# Antibody mutations against 6,7-dimethyl-8-ribityllumazine synthase

The target is 6,7-dimethyl-8-ribityllumazine synthase from Pseudomonadota: MHKGPTIAVIIGSFHRAYGEIMLAQARDTAISVGLQLDEPVWVPGSMEKPLALKKALKRADIVGAVTLGIIERGETGHGLVMAQAVIKSIIDLQLETMKPIGVGILGPEITAEQIQPRLEPYARDAVLAVSSMLRETENIPI

The starting antibody Fv, numbered sequentially along each chain: VH: QVQLVQSGAEVKKPGASVKVSCKAFGYTFTDYQIHWVRQAPGQGLEWVGWILVSSGRTNYAQKFQGRVTMTRDTSISTAYMELSRLRSDDTAVYYCARIDIENERMDIWGQGTMVTVSS VL: DIQMTQSPSSVSASVGDRVTIACRASESIEDYVNWYQQRPGKAPQLLIYAASKLYSGVPSRFSGSGSGTDFTLTINSLQPEDFATYYCQQVYSLPYTFGGGTKLEIK

This is the structural model for those sequences.
Amino acid sequence: MHKGPTIAVIIGSFHRAYGEIMLAQARDTAISVGLQLDEPVWVPGSMEKPLALKKALKRADIVGAVTLGIIERGETGHGLVMAQAVIKSIIDLQLETMKPIGVGILGPEITAEQIQPRLEPYARDAVLAVSSMLRETENIPI
Amino acid sequence: QVQLVQSGAEVKKPGASVKVSCKAFGYTFTDYQIHWVRQAPGQGLEWVGWILVSSGRTNYAQKFQGRVTMTRDTSISTAYMELSRLRSDDTAVYYCARIDIENERMDIWGQGTMVTVSS
Amino acid sequence: DIQMTQSPSSVSASVGDRVTIACRASESIEDYVNWYQQRPGKAPQLLIYAASKLYSGVPSRFSGSGSGTDFTLTINSLQPEDFATYYCQQVYSLPYTFGGGTKLEIK
């Protein structure tokens, strides 16, 4: 069995069972596009994702990452502030490491009825984004 | 009124299959999961598996892997559980339950379907 | 899979008594615990979710506590309708699993 390039998986454990559903979809999608998912790293929530991503992306055998989960509900306004900070950090990490990071994070302020139907599409699209970027940046001329 | 209504009792011989239905009323069926839980006479609750209604993805308890199939028909808001190669120890009441997405709780249960397996 | 160990398996008590039922998880599940009551011949009914939150319509004599691995359901001043079987359930990680149940019988 031939193995494709390996990407890291960083998952928030806020609503862990939903993260497990997202992980299952990410694995299926990775198989379909010829990527190998590394063992998942579970972190308490979205605030912990940038550190875990940076550590994972320092590995030479990791060509990119996906990060999955649901934005923690805090007091009024905390979800939006957290989402802005986390997303900015993830964008900066992509530029710093020159490795793509697919984001499948539900929220901020997601409603209950929005959760189930979005778990799988968000996870799938995160992996597809990494796959697309690995192809596209491989061919960018100097 | 939010409710789950299950099909009626079944009597089967060993080796047969049974298919239990669970029809949802009063909510958007595709926004939820349906879980199946059984209870043998005088025994506790045993989780059988679940189906993610939106995609049809399933997960089964290892004990039932290879004998159970969970499906759904979104056009009639109905979930199904089929158990094959029935044995006498499959005699139980089979419940469907909805997961409350926000709080991860089985807030709505079907009335139960008695499945009796006897020779 | 996360195992839920429930104790005692049965308890005899009188109307007016205070009863405590314990549930232990095989690993930390934070507060992702539900409690259900099942009367004979009926489907289970939700009592407590998130370890300590009372479900709508449930009498205040029911309470839940705990976090991590150790959880309790307490029934203060038992009423005749409380003689039933009680189950804990973890909803932290799939598959969701139940405790073995505690049958509460009239003394």

All structures and binding outcomes here are computed by a model, and none is measured in an experiment.

## Mutant 1

Problem: Heavy R57 in CDR-H2 forms salt bridges with target D28 and E120, hydrogen-bonds to Q25 and lies against A24. What does heavy R57L do?

Solution: Predicted affinity falls sharply, and the starting design remains the running best. The mutant has no reliable placement on the target. Leucine cannot supply arginine's polar contacts, which the starting interface probably depends on.

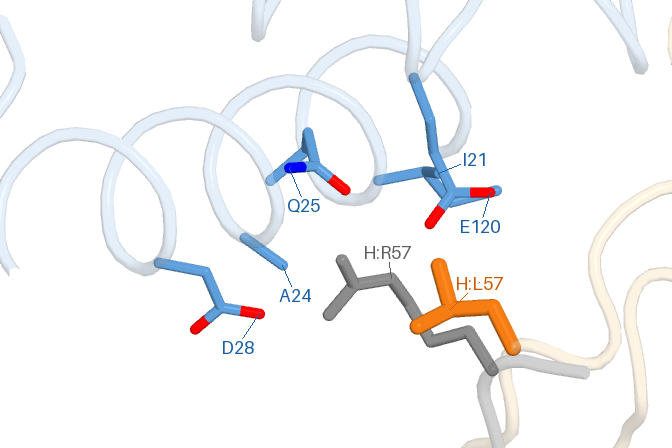
Heavy R57L laid onto the starting pose, with the old side chain gray, the new one orange and target I21, A24, Q25, D28 and E120 blue. The close-ups each come from a single predicted structure, whose polar contacts are dashed; only those that persist from model to model count as bonds in the text.

## Mutant 2

Problem: Heavy L52 in CDR-H2 rests against target Q116 and E120. How does heavy L52N fare?

Solution: The mutation is computed to be strongly unfavorable, and no convincing complex emerges. Asparagine is close to leucine in size but polar, so it is probably more costly to bury against these side chains.

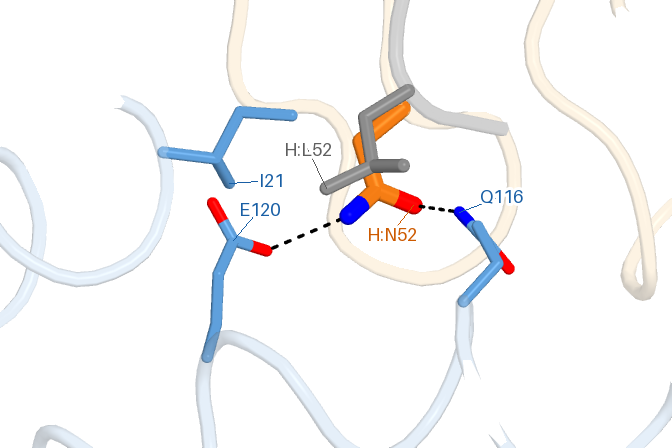
Heavy L52N with target I21, Q116 and E120.

## Mutant 3

Problem: Heavy S54 in CDR-H2 touches target P117, while light S93 in CDR-L3 hydrogen-bonds to target E20. What follows from heavy S54T/light S93T?

Solution: The pair is predicted to weaken binding greatly, leaving the antibody's position uncertain. Threonine keeps the hydroxyl but adds a methyl group near the backbone. This could crowd either site, and the two effects cannot be separated.

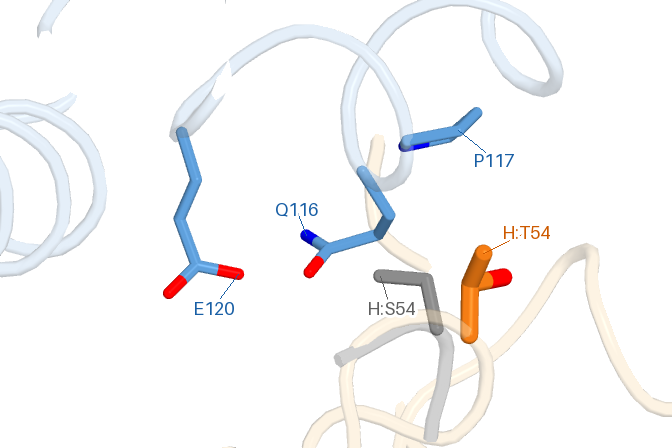
Heavy S54T laid onto the starting pose, with target Q116, P117 and E120.

## Mutant 4

Problem: Light Y92 in CDR-L3 leans on target R16 and shares a backbone hydrogen bond with target A17. What happens when light Y92F removes its hydroxyl?

Solution: Predicted affinity decreases steeply, and the model finds no dependable binding mode. The contacts do not explain this, since phenylalanine retains both the ring and the backbone.

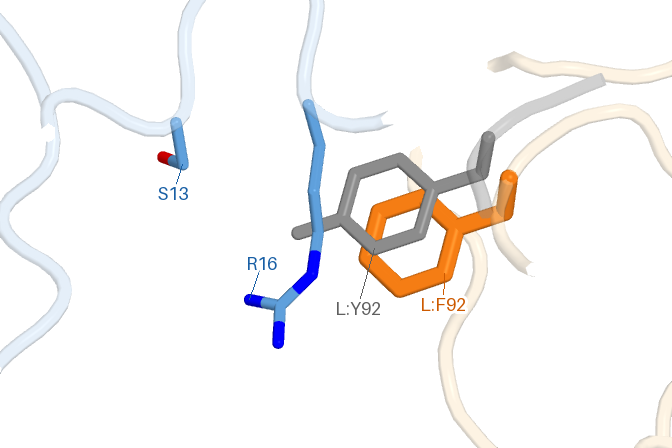
Light Y92F laid onto the starting pose, with target S13 and R16.

## Mutant 5

Problem: Heavy D100 in CDR-H3 only grazes target Y18, and light S93 hydrogen-bonds to target E20. What is the effect of heavy D100W/light S93R?

Solution: The combination is predicted to be very harmful and yields no trustworthy pose. Arginine could in principle pair with target E20, but both new side chains are much larger and may not fit. Neither can be blamed individually.

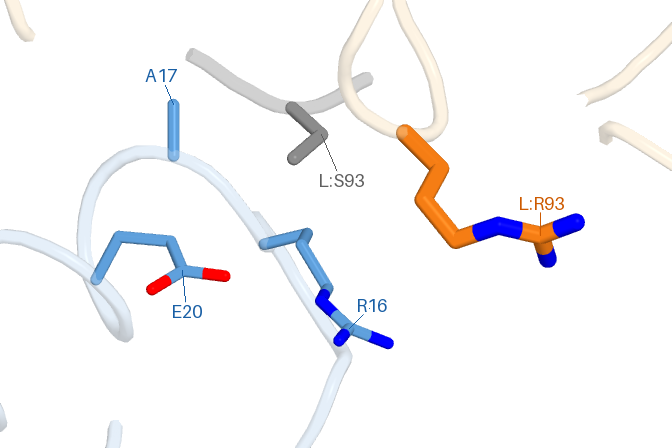
Light S93R with target R16, A17 and E20.

## Mutant 6

Problem: Light S93D replaces the serine bonded to target E20 with aspartate. How does it compare with the running best?

Solution: It is computed to be far less favorable, with no clear bound arrangement. Aspartate cannot donate serine's hydrogen bond and may repel target E20, although its extra bulk could matter too.

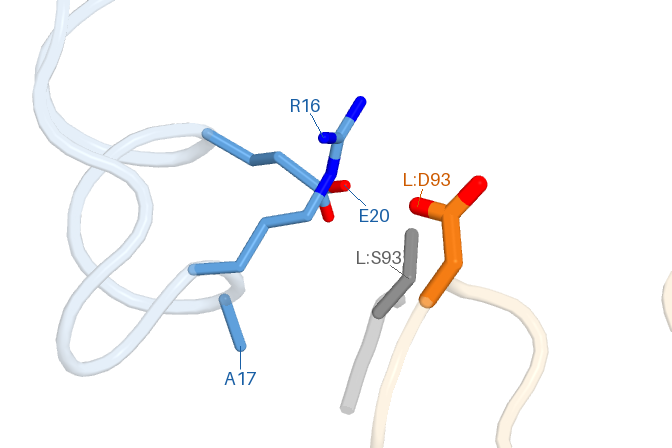
Light S93D laid onto the starting pose, with target R16, A17 and E20.

## Mutant 7

Problem: Light S93N offers target E20 a neutral amide in place of that same hydroxyl. What is the result?

Solution: Predicted affinity again falls a long way, and the pose is unresolved. Asparagine is uncharged and can donate hydrogen bonds, so repulsion cannot account for both single mutations here. Limited room or the loop's backbone preferences are a likelier common cause.

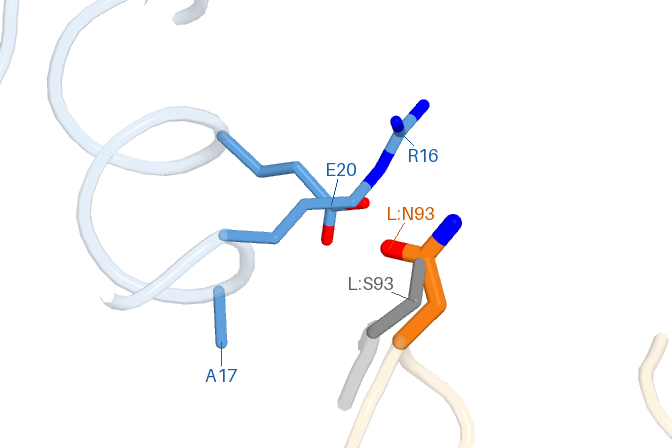
Light S93N laid onto the starting pose, with target R16, A17 and E20.

## Mutant 8

Problem: Heavy I99 in CDR-H3 makes only glancing contact with target Y18. What does heavy I99F do?

Solution: It is predicted to strengthen binding and becomes the running best. Heavy F99 sits against target A17, whose small side chain probably leaves room for the ring, and the antibody shifts. Heavy L52 and I101 now reach target I21, and the heavy E102 backbone hydrogen-bonds to target H15. In exchange, heavy Q33 and L52 release target Q116. The added nonpolar contact seems to outweigh that loss.

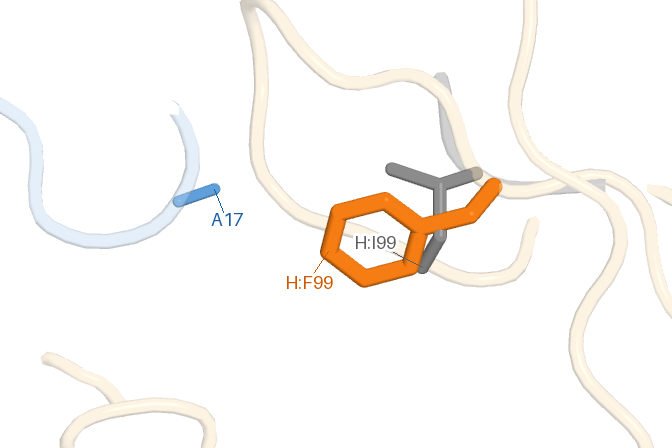
Heavy I99F with target A17, the old binder laid onto the new pose.

## Mutant 9

Problem: In the shifted pose, light S93 merely brushes target R16 and E20. How does light S93G fare?

Solution: Predicted affinity rises, and the mutation joins heavy I99F in the running best. Glycine has the same marginal contacts, so they do not explain the gain. It may let the loop relax beside the target helix, which would fit the earlier results with larger residues, though those mutants lack heavy F99.

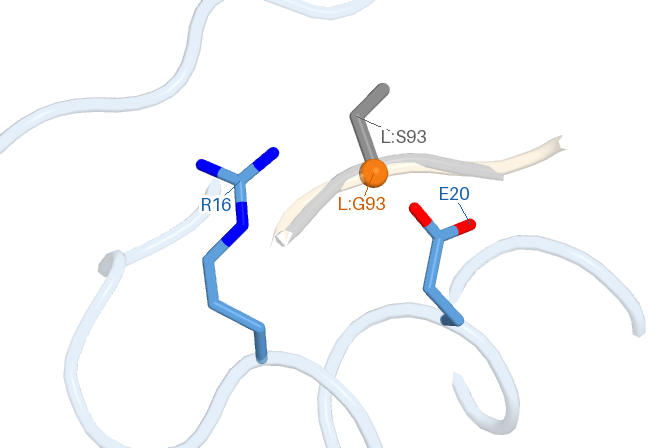
Light S93G with target R16 and E20.

## Mutant 10

Problem: Heavy Q33 in CDR-H1 now scarcely reaches target I21. What is the effect of heavy Q33L?

Solution: The mutation is computed to be unfavorable and is dropped. Leucine does settle against target I21, but heavy E104 loses a hydrogen bond to the backbone of target R16. The new hydrophobic contact may come at the cost of displacing CDR-H3.

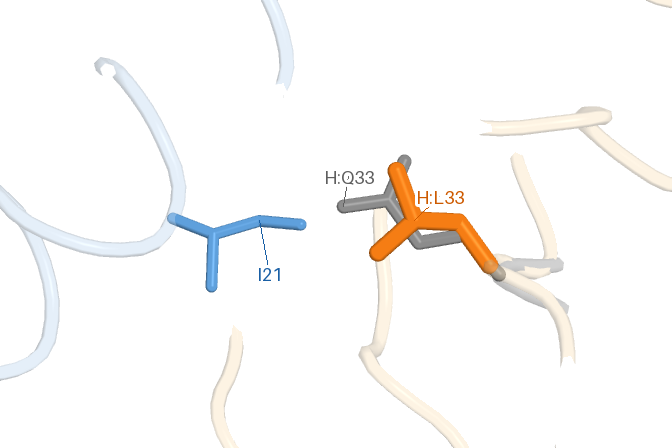
Heavy Q33L with target I21.

## Mutant 11

Problem: Heavy N59 in CDR-H2 lies just within reach of target A24. What happens with heavy N59Y?

Solution: Predicted affinity decreases greatly. Tyrosine finds no lasting partner, while heavy W50 loses contact with target A24 and heavy F99 with target A17. The bulky ring probably disturbs how nearby residues sit on the helix.

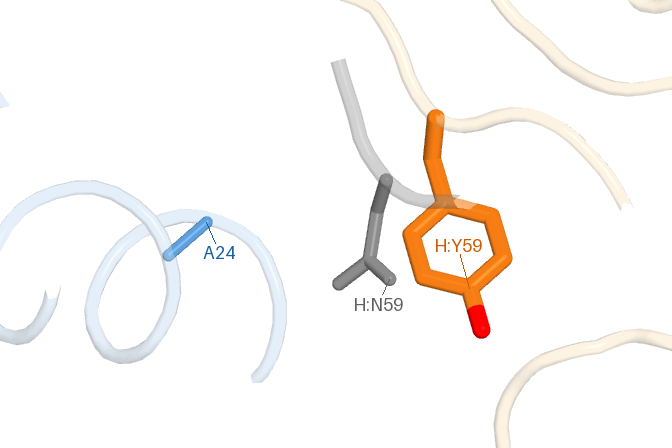
Heavy N59Y with target A24.

## Mutant 12

Problem: Light Y32 in CDR-L1 hydrogen-bonds to the backbone of target loop residues S13 and H15 and rests on R16. What does light Y32W do?

Solution: It is predicted to weaken binding severely, and the complex cannot be modelled with confidence. Tryptophan is larger and lacks the hydroxyl, so it probably cannot meet the loop backbone as tyrosine does.

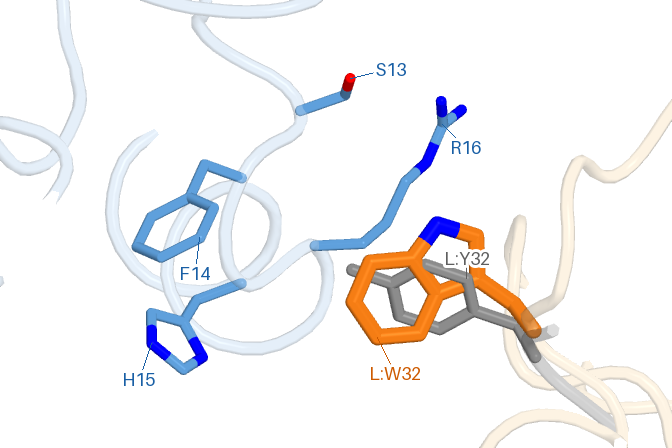
Light Y32W with target S13, F14, H15 and R16.

## Mutant 13

Problem: Heavy D31 in CDR-H1 hydrogen-bonds through its backbone to target Q116, and light L94 in CDR-L3 lies along target E20. How does heavy D31E/light L94A fare?

Solution: The pair is computed to be highly unfavorable. Heavy E31 keeps the backbone bond, but light A94 hardly reaches target E20, and heavy I101 parts from target Q116. Shortening the leucine is a plausible cause, though neither mutation is tested alone.

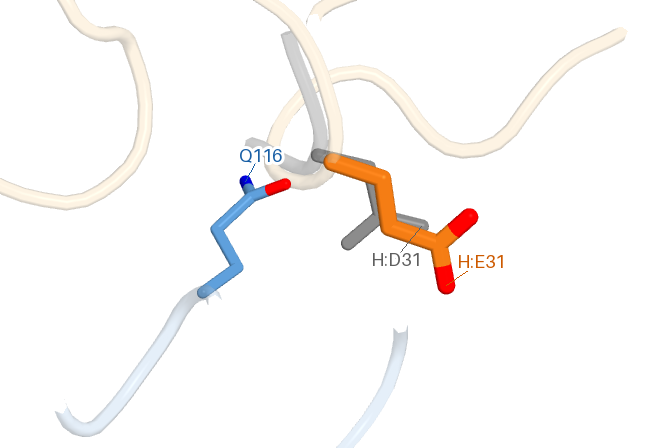
Heavy D31E with target Q116.

## Mutant 14

Problem: Heavy D31 has its backbone bond to target Q116. Heavy R57 contacts target A24, hydrogen-bonds to Q25 and forms salt bridges with D28 and E120. What follows from heavy D31K/R57L?

Solution: Predicted affinity increases, and both mutations enter the running best. Heavy K31 preserves the backbone bond, while heavy L57 trades the polar interactions for packing against target A24, Q25 and E120.

Heavy R57L alone is predicted to be very harmful in the starting design, so context matters. The pose adopted with heavy F99 may make the salt bridges dispensable, or lysine may compensate by adding positive charge near an acidic surface. Neither mutation can take sole credit.

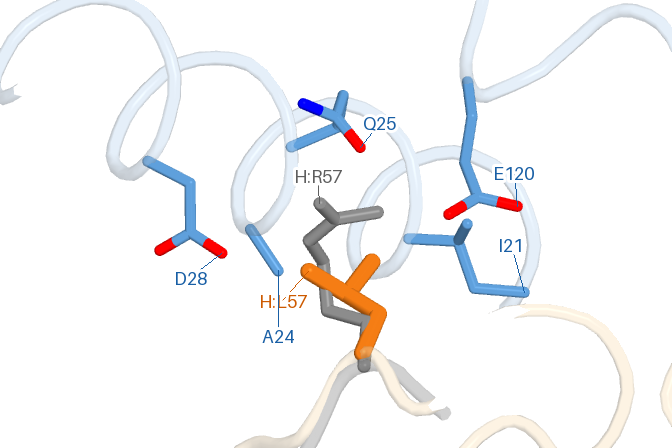
Heavy R57L with target I21, A24, Q25, D28 and E120.

## Mutant 15

Problem: Heavy N59 now skims target E20 and A24. What is the effect of heavy N59E?

Solution: The mutation is predicted to be harmless but brings no clear gain, so the running best stays. Glutamate touches target A24 and forms a salt bridge with R27. Its flexible chain seems to fit better than tyrosine, but the cost of shedding water may cancel the bridge's benefit.

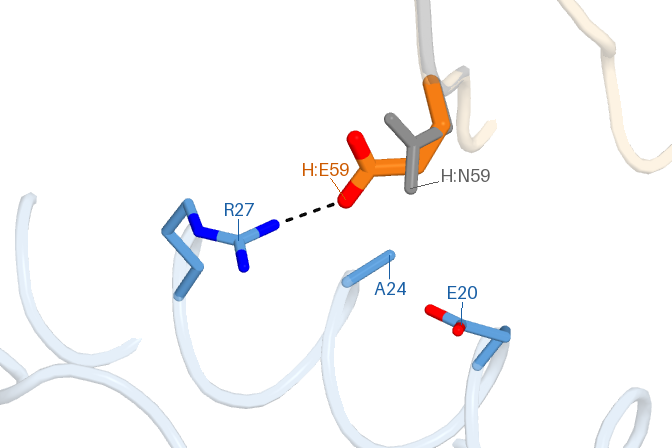
Heavy N59E with target E20, A24 and R27.

## Mutant 16

Problem: Heavy S54 now makes only faint contact with target E120. What does heavy S54H do?

Solution: Predicted affinity is about unchanged, and the mutation is not kept. Histidine hydrogen-bonds to target E120 and light Y32 gains a bond to the backbone of target F14, but heavy K31 loses its bond to target Q116. These changes appear to offset one another.

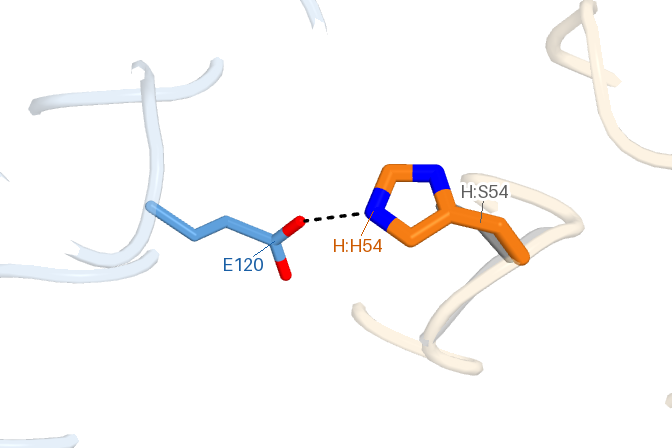
Heavy S54H with target E120.

## What this target wants from a binder

The overall best is mutant 14, which carries heavy D31K/R57L/I99F and light S93G. Its interface is modelled confidently, and its predicted binding is far better than that of the starting design.

Its sequence: VH: QVQLVQSGAEVKKPGASVKVSCKAFGYTFTKYQIHWVRQAPGQGLEWVGWILVSSGLTNYAQKFQGRVTMTRDTSISTAYMELSRLRSDDTAVYYCARFDIENERMDIWGQGTMVTVSS VL: DIQMTQSPSSVSASVGDRVTIACRASESIEDYVNWYQQRPGKAPQLLIYAASKLYSGVPSRFSGSGSGTDFTLTINSLQPEDFATYYCQQVYGLPYTFGGGTKLEIK

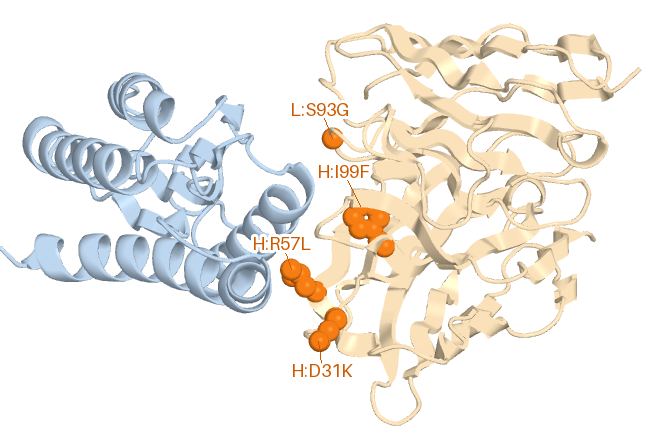
The final complex, with the target pale blue, the binder pale orange and the side chains that differ from the start as orange spheres.

The predictions favor nonpolar coverage of the target helix bearing A17, I21 and A24. Aromatic heavy F99 and W50 supply it, together with aliphatic heavy L52, L57 and I101, while light L94 lies along target E20. Leucine at heavy 57 is supported only alongside the other retained mutations.

Hydrogen bonds surround this patch. The backbones of heavy I101 and E102 bond to target H15, and heavy E104 bonds to the backbone of target R16 and A17. Heavy S55 reaches target E120, and the heavy K31 backbone reaches target Q116. Beside target R16, the predictions favor tyrosine at light 32 and 92 over the other aromatics tried, and glycine at light 93.

They disfavor the larger residues tried at light 93, asparagine at heavy 52, leucine at heavy 33, a bulky ring at heavy 59 and possibly a shortened light 94. Extra polar contacts from heavy 54 or 59 are tolerated but leave predicted affinity about where it is.